The target is HutD from Prevotellaceae.

Target sequence: MEIIRKEDFKTSVWSGGLTREVCILPSVGSSLQDRNFDLRVSSAVIHVTQSTFSDFTGFTRLILCLDGDITLCVDGQVVTLSDECLFEFDGAADVTSVNSPGAVDLNVIYKQGTRVCARVERGEHVFAGVEHMLVFAIGSQTTLNGTPLRQHDAAWVSGDVRVSGHVLCVEVG

Starting minibinder sequence: MKKFNYKSNLFDQEGEVYLYAELVDSPTDKFDQDKVGNGYLVKLDRPVSEYTEEEVEDLAIELLENQ

Predicted complex (target, then binder):
Amino acid sequence: MEIIRKEDFKTSVWSGGLTREVCILPSVGSSLQDRNFDLRVSSAVIHVTQSTFSDFTGFTRLILCLDGDITLCVDGQVVTLSDECLFEFDGAADVTSVNSPGAVDLNVIYKQGTRVCARVERGEHVFAGVEHMLVFAIGSQTTLNGTPLRQHDAAWVSGDVRVSGHVLCVEVG
Amino acid sequence: MKKFNYKSNLFDQEGEVYLYAELVDSPTDKFDQDKVGNGYLVKLDRPVSEYTEEEVEDLAIELLENQ
């Protein structure tokens, strides 16, 4: 198990807020700007109330609202985000966002063709023979293989996995 | 008198007050969550509510001119 503390996420500043990169795969040589990644998970704190998303043709995006209120308009479809259900959309979609100041989101972006399965879970779950899975703690009472995981920390796990709490599980492979 | 287009954002993050400022090609450019900013950030020592719009504008111009 490899724990990734919120304090250790790679932070970047943009004109309307801050984004913390939870992970990127491959972990060496990949960047958001180069679009040369298979998977990227990030969390943004949004200090402006209106913003847009860039075009990510060839990628699939999934998103949660972790705090505050976020509403998207995705190719004319209005969606209110939550921390219970991932909203999935094509990276080529035209997306605008309206949010309460200081709202927090969680983004999963993966290159189409990559084997990714992402789910929000609550309660106790057991996974057998996991090759490579990211667990992100949405809630404050998360345990992962008997180890407490702080809210908004993450961990890479493999093999037999027992998780309890409110989490995002991203299985790769 | 300012000689460039810019945008700025005064915000509180985790109890600290920051001013962000960035040169732009057009004053109507939108905020894009997926773009890494090429602007500058300075920490300020007063609450957001204590800054006037003119003070924020002056500080943003000063920040951009001193790069």
């Amino acid at each position: 198990m490899e724990i990734i503390r919120k304090e250790d996420f790679k932070t970047s500043v943009w004109s309307g807020g801050l984004t913390r990169e939870v992970c990127i795969l491959p972990s060496v040589g990949s960047s958001l700007q180069d679009r040369n990644f298979d998977l990227r998970v990030s969390s943004a704190v949004i200090h402006v109330t209106q913003s847009t998303f860039s075009d990510f043709t060839g990628f699939t995006r999934l998103i949660l609202c972790l705090d505050g209120d976020i509403t998207l308009c995705v190719d004319g479809q209005v969606v209110t985000l939550s921390d219970e259900c991932l909203f999935e959309f094509d990276g080529a979609a035209d997306v605008t966002s309206v949010n309460s100041p200081g709202a927090v989101d969680l983004n999963v972006i993966y290159k189409q063709g990559t084997r990714v399965c992402a789910r929000v879970e609550r309660g106790e779950h057991v996974f057998a023979g996991v090759e490579h899975m990211l667990v992100f703690a949405i809630g404050s009472q998360t345990t992962l293989n008997g180890t407490p995981l702080r809210q908004h920390d993450a961990a890479w796990v493999s093999g037999d996995v027992r998780v309890s709490g409110h989490v995002l599980c991203v299985e790769v492979g | 008198m300012k000689k460039f287009n810019y945008k700025s954002n005064l915000f509180d993050q985790e109890g600290e007050v920051y001013l962000y400022a960035e040169l732009v090609d057009s004053p109507t450019d939108k905020f894009d969550q997926d773009k890494v900013g090429n602007g500058y950030l300075v920490k300020l020592d007063r609450p957001v509510s204590e800054y006037t719009e003119e003070e924020v504008e002056d500080l943003a111009i000063e920040l951009l001119e001193n790069q």

All structures and effects described here come from computation, not from experiment.

Binder F11, in the first strand, packs against target L18 and H47. What does F11→L do to affinity relative to the baseline, the best design so far?

Result: Predicted affinity holds steady. Leucine keeps both contacts and adds target G17, so the aromatic ring seems dispensable. The starting design remains the baseline.

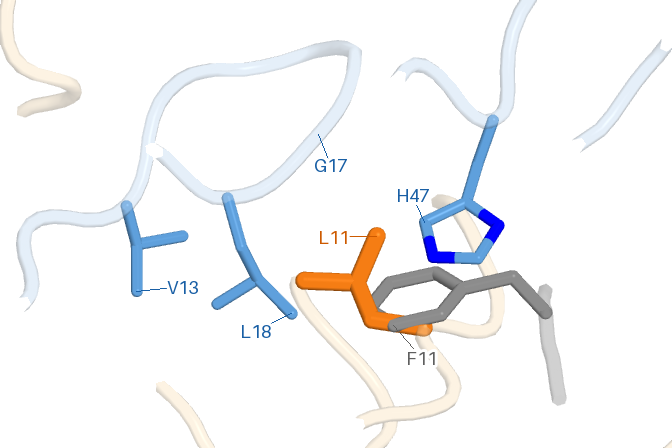
F11→L beside target V13, G17, L18 and H47, with the old side chain gray, the new one orange and the target's residues blue. Here and below, any dashes link polar atoms that lie close in one sampled model; some don't hold up in repeat predictions, and the text doesn't count them.

Binder E22, in the second strand, grazes target S15. Does E22→H improve binding?

Result: No, predicted binding stays about the same, and the edit is dropped. Histidine packs against S15, but this extra contact apparently adds little.

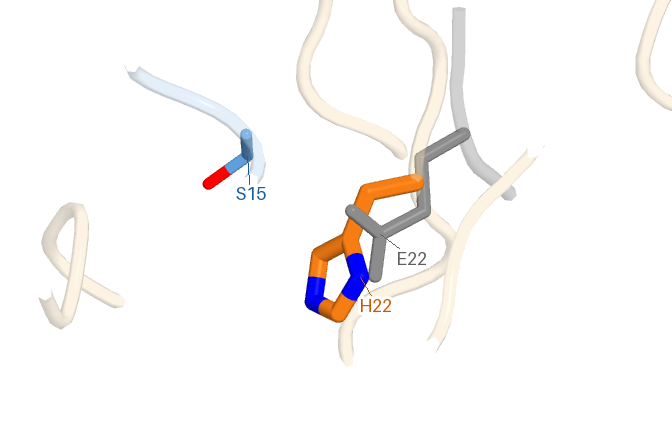
E22→H beside target S15.

Binder L41, in the third strand, only brushes target V13. Does the L41→M variant bind more tightly than the baseline?

Result: No, it is predicted to bind just as tightly. The longer, flexible methionine packs against V13 without evident benefit, so leucine stays.

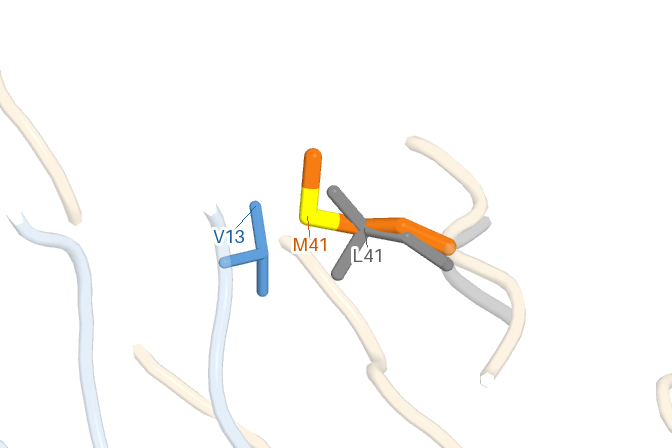
L41→M beside target V13.

Binder loop residue D34 forms a salt bridge with target R61, hydrogen-bonds to the S54 backbone and packs against S54 and F56. Is D34→Y an improvement or a regression?

Result: A predicted regression, with no reliable bound arrangement. Tyrosine is bulky and uncharged, and losing the salt bridge is a likely cause.

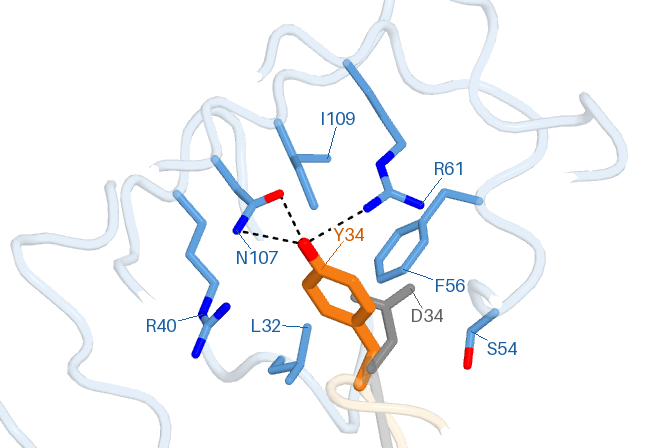
D34→Y near target S54, F56 and R61.

Binder N9, in the first strand, lies loosely against target S15, G16, H47 and V48. How does N9→V affect recognition?

Result: Predicted recognition looks essentially the same. Valine packs on H47 and V48, but this nonpolar contact brings no net gain, and asparagine stays.

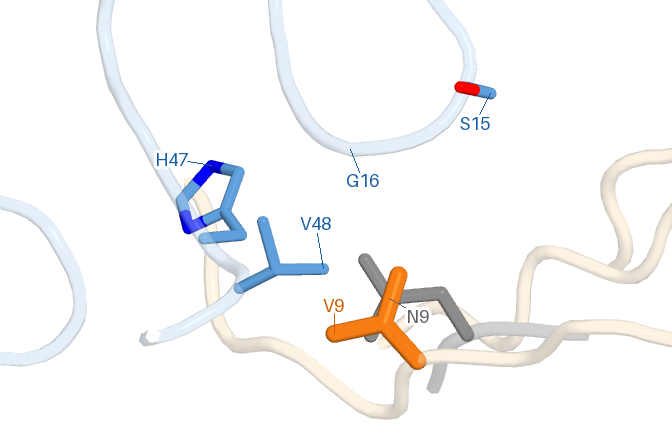
N9→V beside target S15, G16, H47 and V48.

Binder loop residue F31 packs against target S15, G16, V48 and S51 and hydrogen-bonds through its backbone to T52. Binder G37, also in a loop, shares a backbone hydrogen bond with target V13. What do F31→L and G37→W together do to affinity?

Result: They lower predicted affinity, and the binder's placement becomes uncertain. Leucine may underfill the ring's space, or tryptophan may crowd the backbone pairing; the two cannot be separated here.

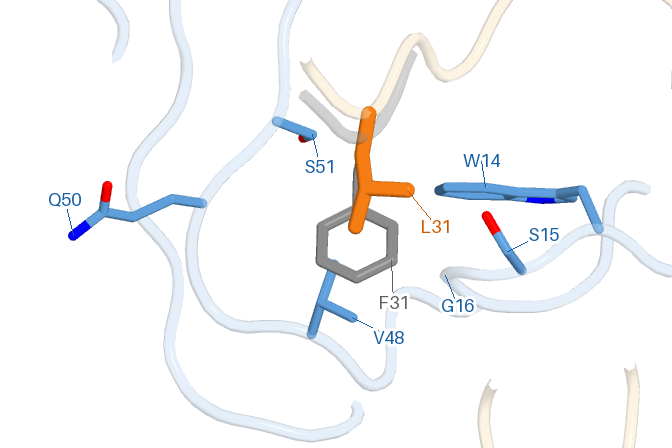
F31→L near target S15, G16, V48 and S51.

Binder D12, in the first strand, grazes target H47, while V42, in the third, makes no lasting target contact. Do D12→E and V42→I improve binding?

Result: No, predicted binding is about the same, and neither is kept. Both side chains grow by one carbon, yet glutamate still only grazes H47 and isoleucine stays clear of the target.

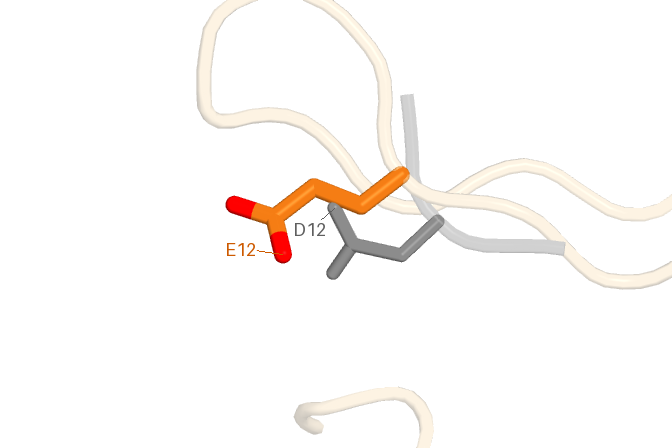
D12→E, with no target residue close enough to draw.

Binder N9 still rests lightly against target S15, G16, H47 and V48. Does the N9→K variant bind more tightly than the baseline?

Result: No, less tightly by prediction, and no dependable complex emerges. Since valine is tolerated, lysine's length or charge probably suits this spot poorly.

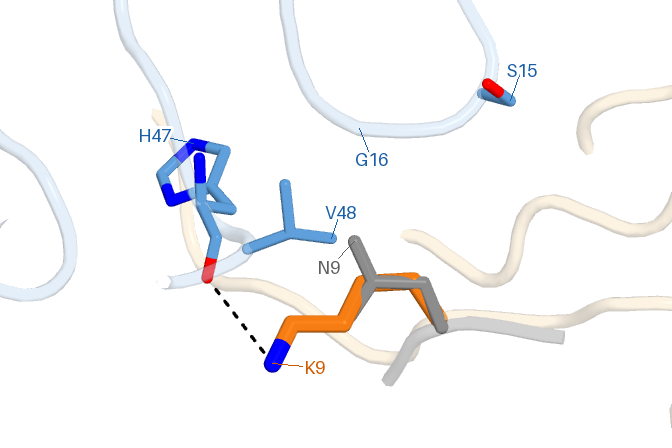
N9→K near target S15, G16, H47 and V48.

Binder D34 pairs with target R61 and contacts S54 and F56. Is D34→V an improvement or a regression?

Result: A large predicted regression, without a trustworthy binding position. Valine is close to aspartate in size, which points to the missing carboxylate rather than bulk alone.

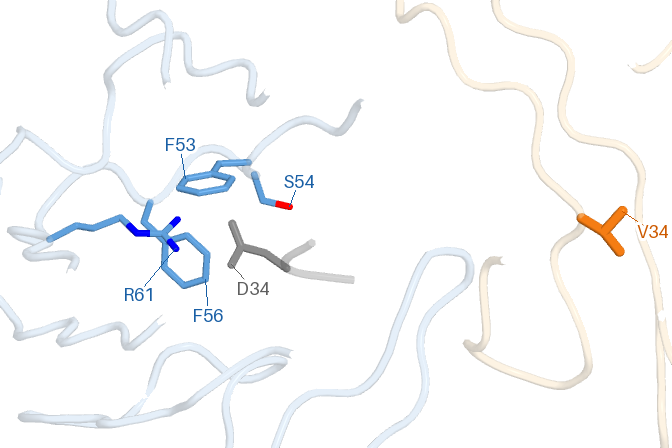
D34→V, laid onto the earlier design's pose, near target F53, S54, F56 and R61.

Binder loop residue V36 packs against the target's Q33. How does V36→A affect recognition?

Result: Predicted recognition improves greatly, and this variant becomes the baseline. Alanine only skims target V13 and Q33. Elsewhere, binder K7 gains a hydrogen bond to target S15 and binder N9 one to the G16 backbone, while the binder's own Q33 loses its contact with target I46 and its hydrogen bonds to S51 and T52. The smaller side chain may let the binder settle differently, bringing its first strand against the target's S15–G16 loop.

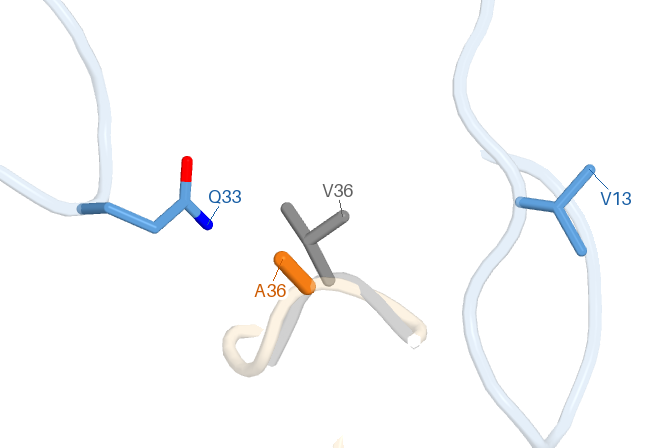
V36→A beside target V13 and Q33.

Binder F31 lies against target S15, G16, V48 and S51, with its backbone bonded to T52. What does F31→M do to affinity?

Result: It sharply lowers predicted affinity. Methionine keeps the T52 bonds and touches S15 and V48, but loses G16 and S51; binder N9 also loses its bond to G16. A flexible chain seems a poor substitute for a flat ring here.

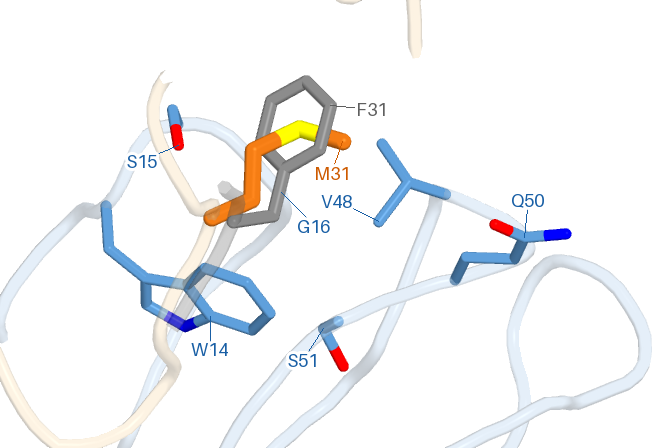
F31→M near target S15, G16, V48 and S51.

Binder K7, in the first strand, packs against and hydrogen-bonds to target S15, while loop residue N38 has no persistent target contact. Do K7→L and N38→T improve binding?

Result: Yes, predicted binding goes up, and both edits join V36→A in the baseline. Leucine only brushes S15 and threonine makes no stable contact, so the contacts do not explain the gain, and this variant cannot assign it to either edit.

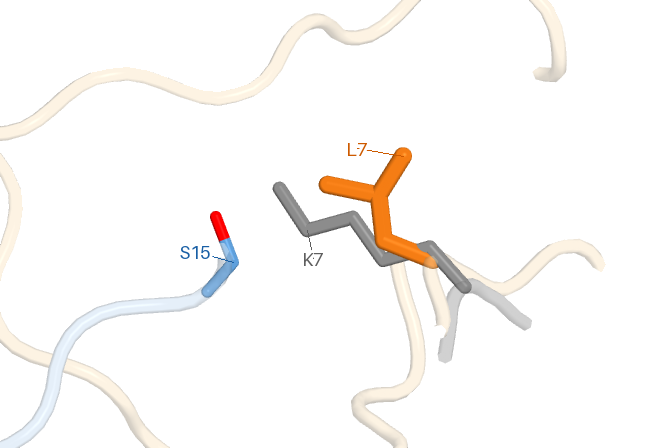
K7→L beside target S15.

Binder D12 makes glancing contact with target H47. Does a variant with D12→E alone bind more tightly than the present baseline?

Result: No, far less tightly by prediction. Glutamate has no consistent target contact, and binder N9 loses its hold on target G16 and V48, suggesting a shifted strand. The same edit was neutral alongside V42→I in the starting design, so its effect appears to depend on context.

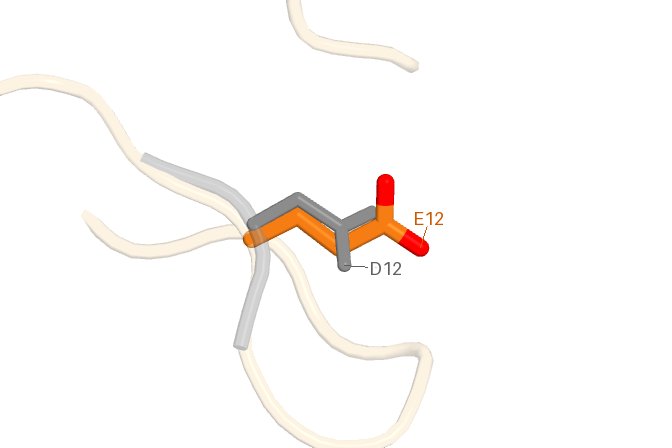
D12→E, with the old binder laid onto the new pose and no target residue close enough to draw.

Binder L7 grazes target S15, and binder F31 covers target S15, G16, V48 and S51. Is combining L7→K with F31→M an improvement or a regression?

Result: A large predicted regression. Lysine hardly reaches S15, methionine misses G16 and S51, and binder N9 lets go of G16 and V48. Either edit could contribute.

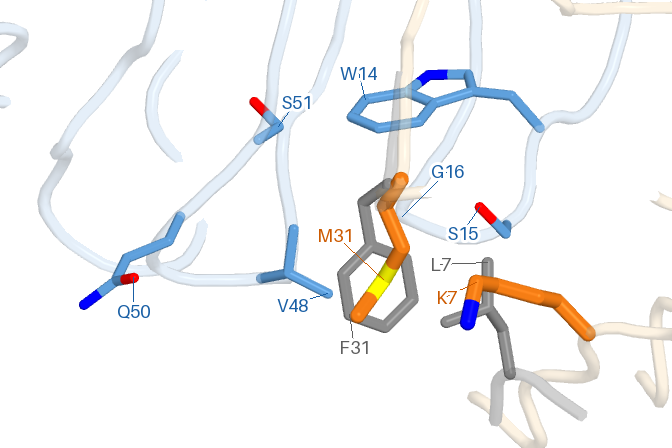
F31→M and L7→K, with target S15, G16, V48 and S51.

With L7 left in place, how does F31→M alone, replacing the ring that covers target S15, G16, V48 and S51, affect recognition?

Result: Predicted recognition suffers. Methionine again keeps the T52 bonds but misses G16 and S51, and binder N9 loses G16 and V48. The ring probably helps seat N9 as well as making its own contacts.

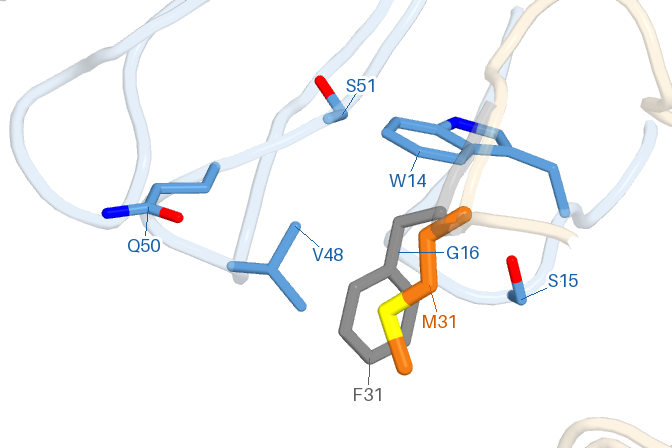
F31→M near target S15, G16, V48 and S51.

Binder D34 holds the salt bridge to target R61, and its loop neighbour K35 brushes target W14 and S54. What do D34→Q and K35→Y do to affinity?

Result: They greatly lower predicted affinity, leaving the binding arrangement unresolved. Glutamine can hydrogen-bond but has no negative charge for R61. That fits the other losses at position 34, though K35→Y may share responsibility.

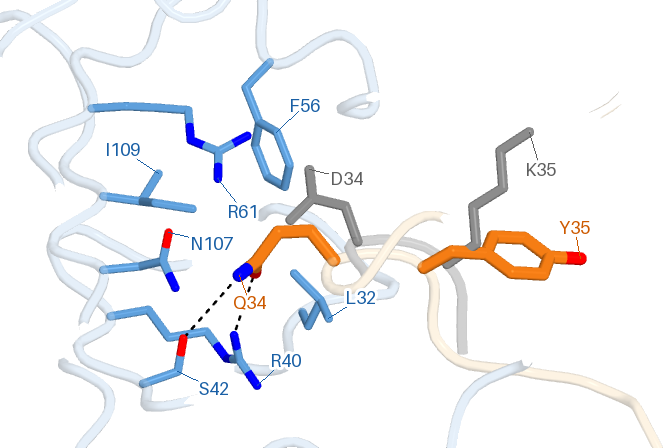
D34→Q and K35→Y, with target L32, R40, F56 and R61.

Binder L7 has only a light contact with target S15. Does L7→F improve binding?

Result: No, predicted binding is much worse. Phenylalanine merely skims S15 and V48, while binder N9 loses its hydrogen bonds to the backbone of target S15 and G16. The larger ring may displace N9, and new contacts elsewhere do not compensate.

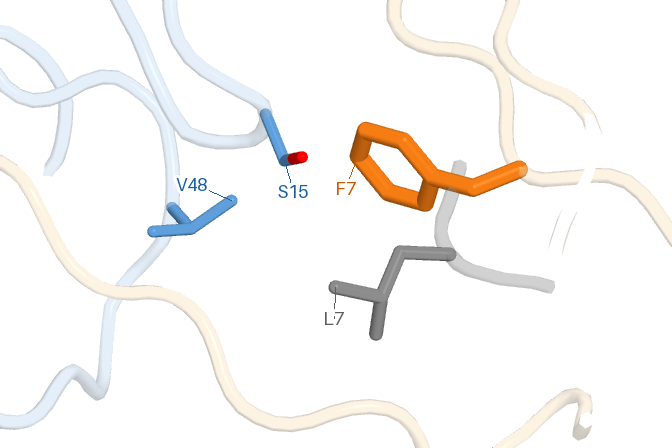
L7→F beside target S15 and V48.

Binder F31 packs against target S15, G16, V48 and S51, and binder G37 pairs with the backbone of target V13. Does the variant with F31→W and G37→K bind more tightly than the baseline?

Result: No, it is predicted to bind far less tightly and cannot be placed reliably. Both edits add bulk where the chains pair backbones, so crowding is plausible, but neither is isolated.

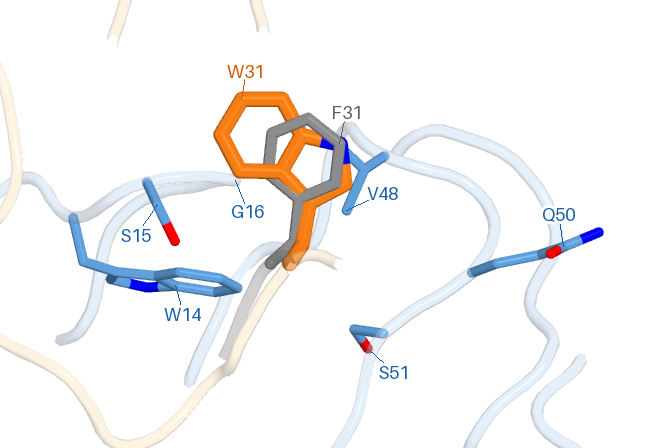
F31→W near target W14, S15, G16, V48 and S51.

Binder L7 sits just within reach of target S15. Is L7→K alone, with T38 retained, an improvement or a regression?

Result: A large predicted regression. Lysine packs on S15, but binder N9 loses its packing against target G16 and V48. Leucine therefore matters in this background, perhaps by helping position N9; a benefit from T38 remains unproven.

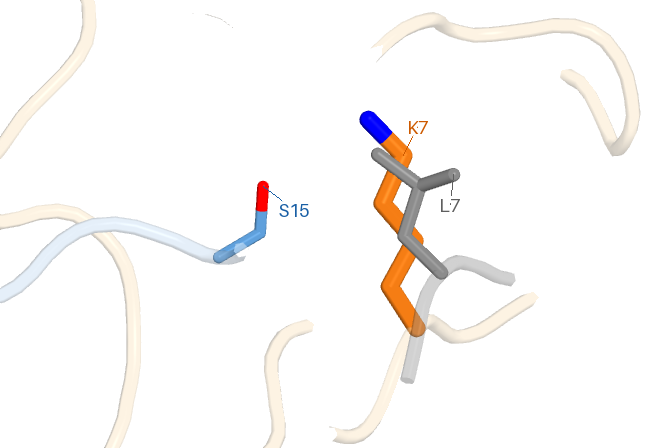
L7→K beside target S15.

The best design overall carries V36→A, K7→L and N38→T. It is predicted to bind far better than the starting design, with a confidently modelled interface.

Final sequence: MKKFNYLSNLFDQEGEVYLYAELVDSPTDKFDQDKAGTGYLVKLDRPVSEYTEEEVEDLAIELLENQ

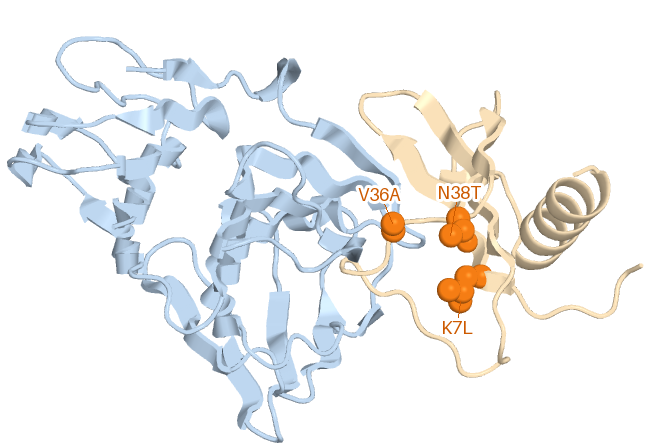
The final complex, with the target pale blue, the binder pale orange and the side chains that differ from the start as orange spheres.

For this target, the predictions favor a binder loop with phenylalanine at 31, covering target S15, G16, V48 and S51, and aspartate at 34, pairing with target R61. Between them, binder D32 hydrogen-bonds to target S54, and binder Q33 to target D105 and N107. Small residues are favored further along: alanine at 36 and, less certainly, glycine at 37, bonded to the backbone of target V13.

In the binder's first strand, the predictions favor leucine at 7, aspartate at 12 and asparagine at 9, which bonds to the target's S15–G16 backbone. Binder Q13 bonding to target H47, E14 pairing with target R20 and Y20 packing on target V13–S15 also contribute contacts, though none is varied here.

The predictions argue against removing the charge at binder position 34, replacing the ring at 31, putting lysine at 9 or, in the final design, using lysine or phenylalanine at 7 or glutamate at 12. Extra packing at 11, 22 or 41 offers no predicted gain.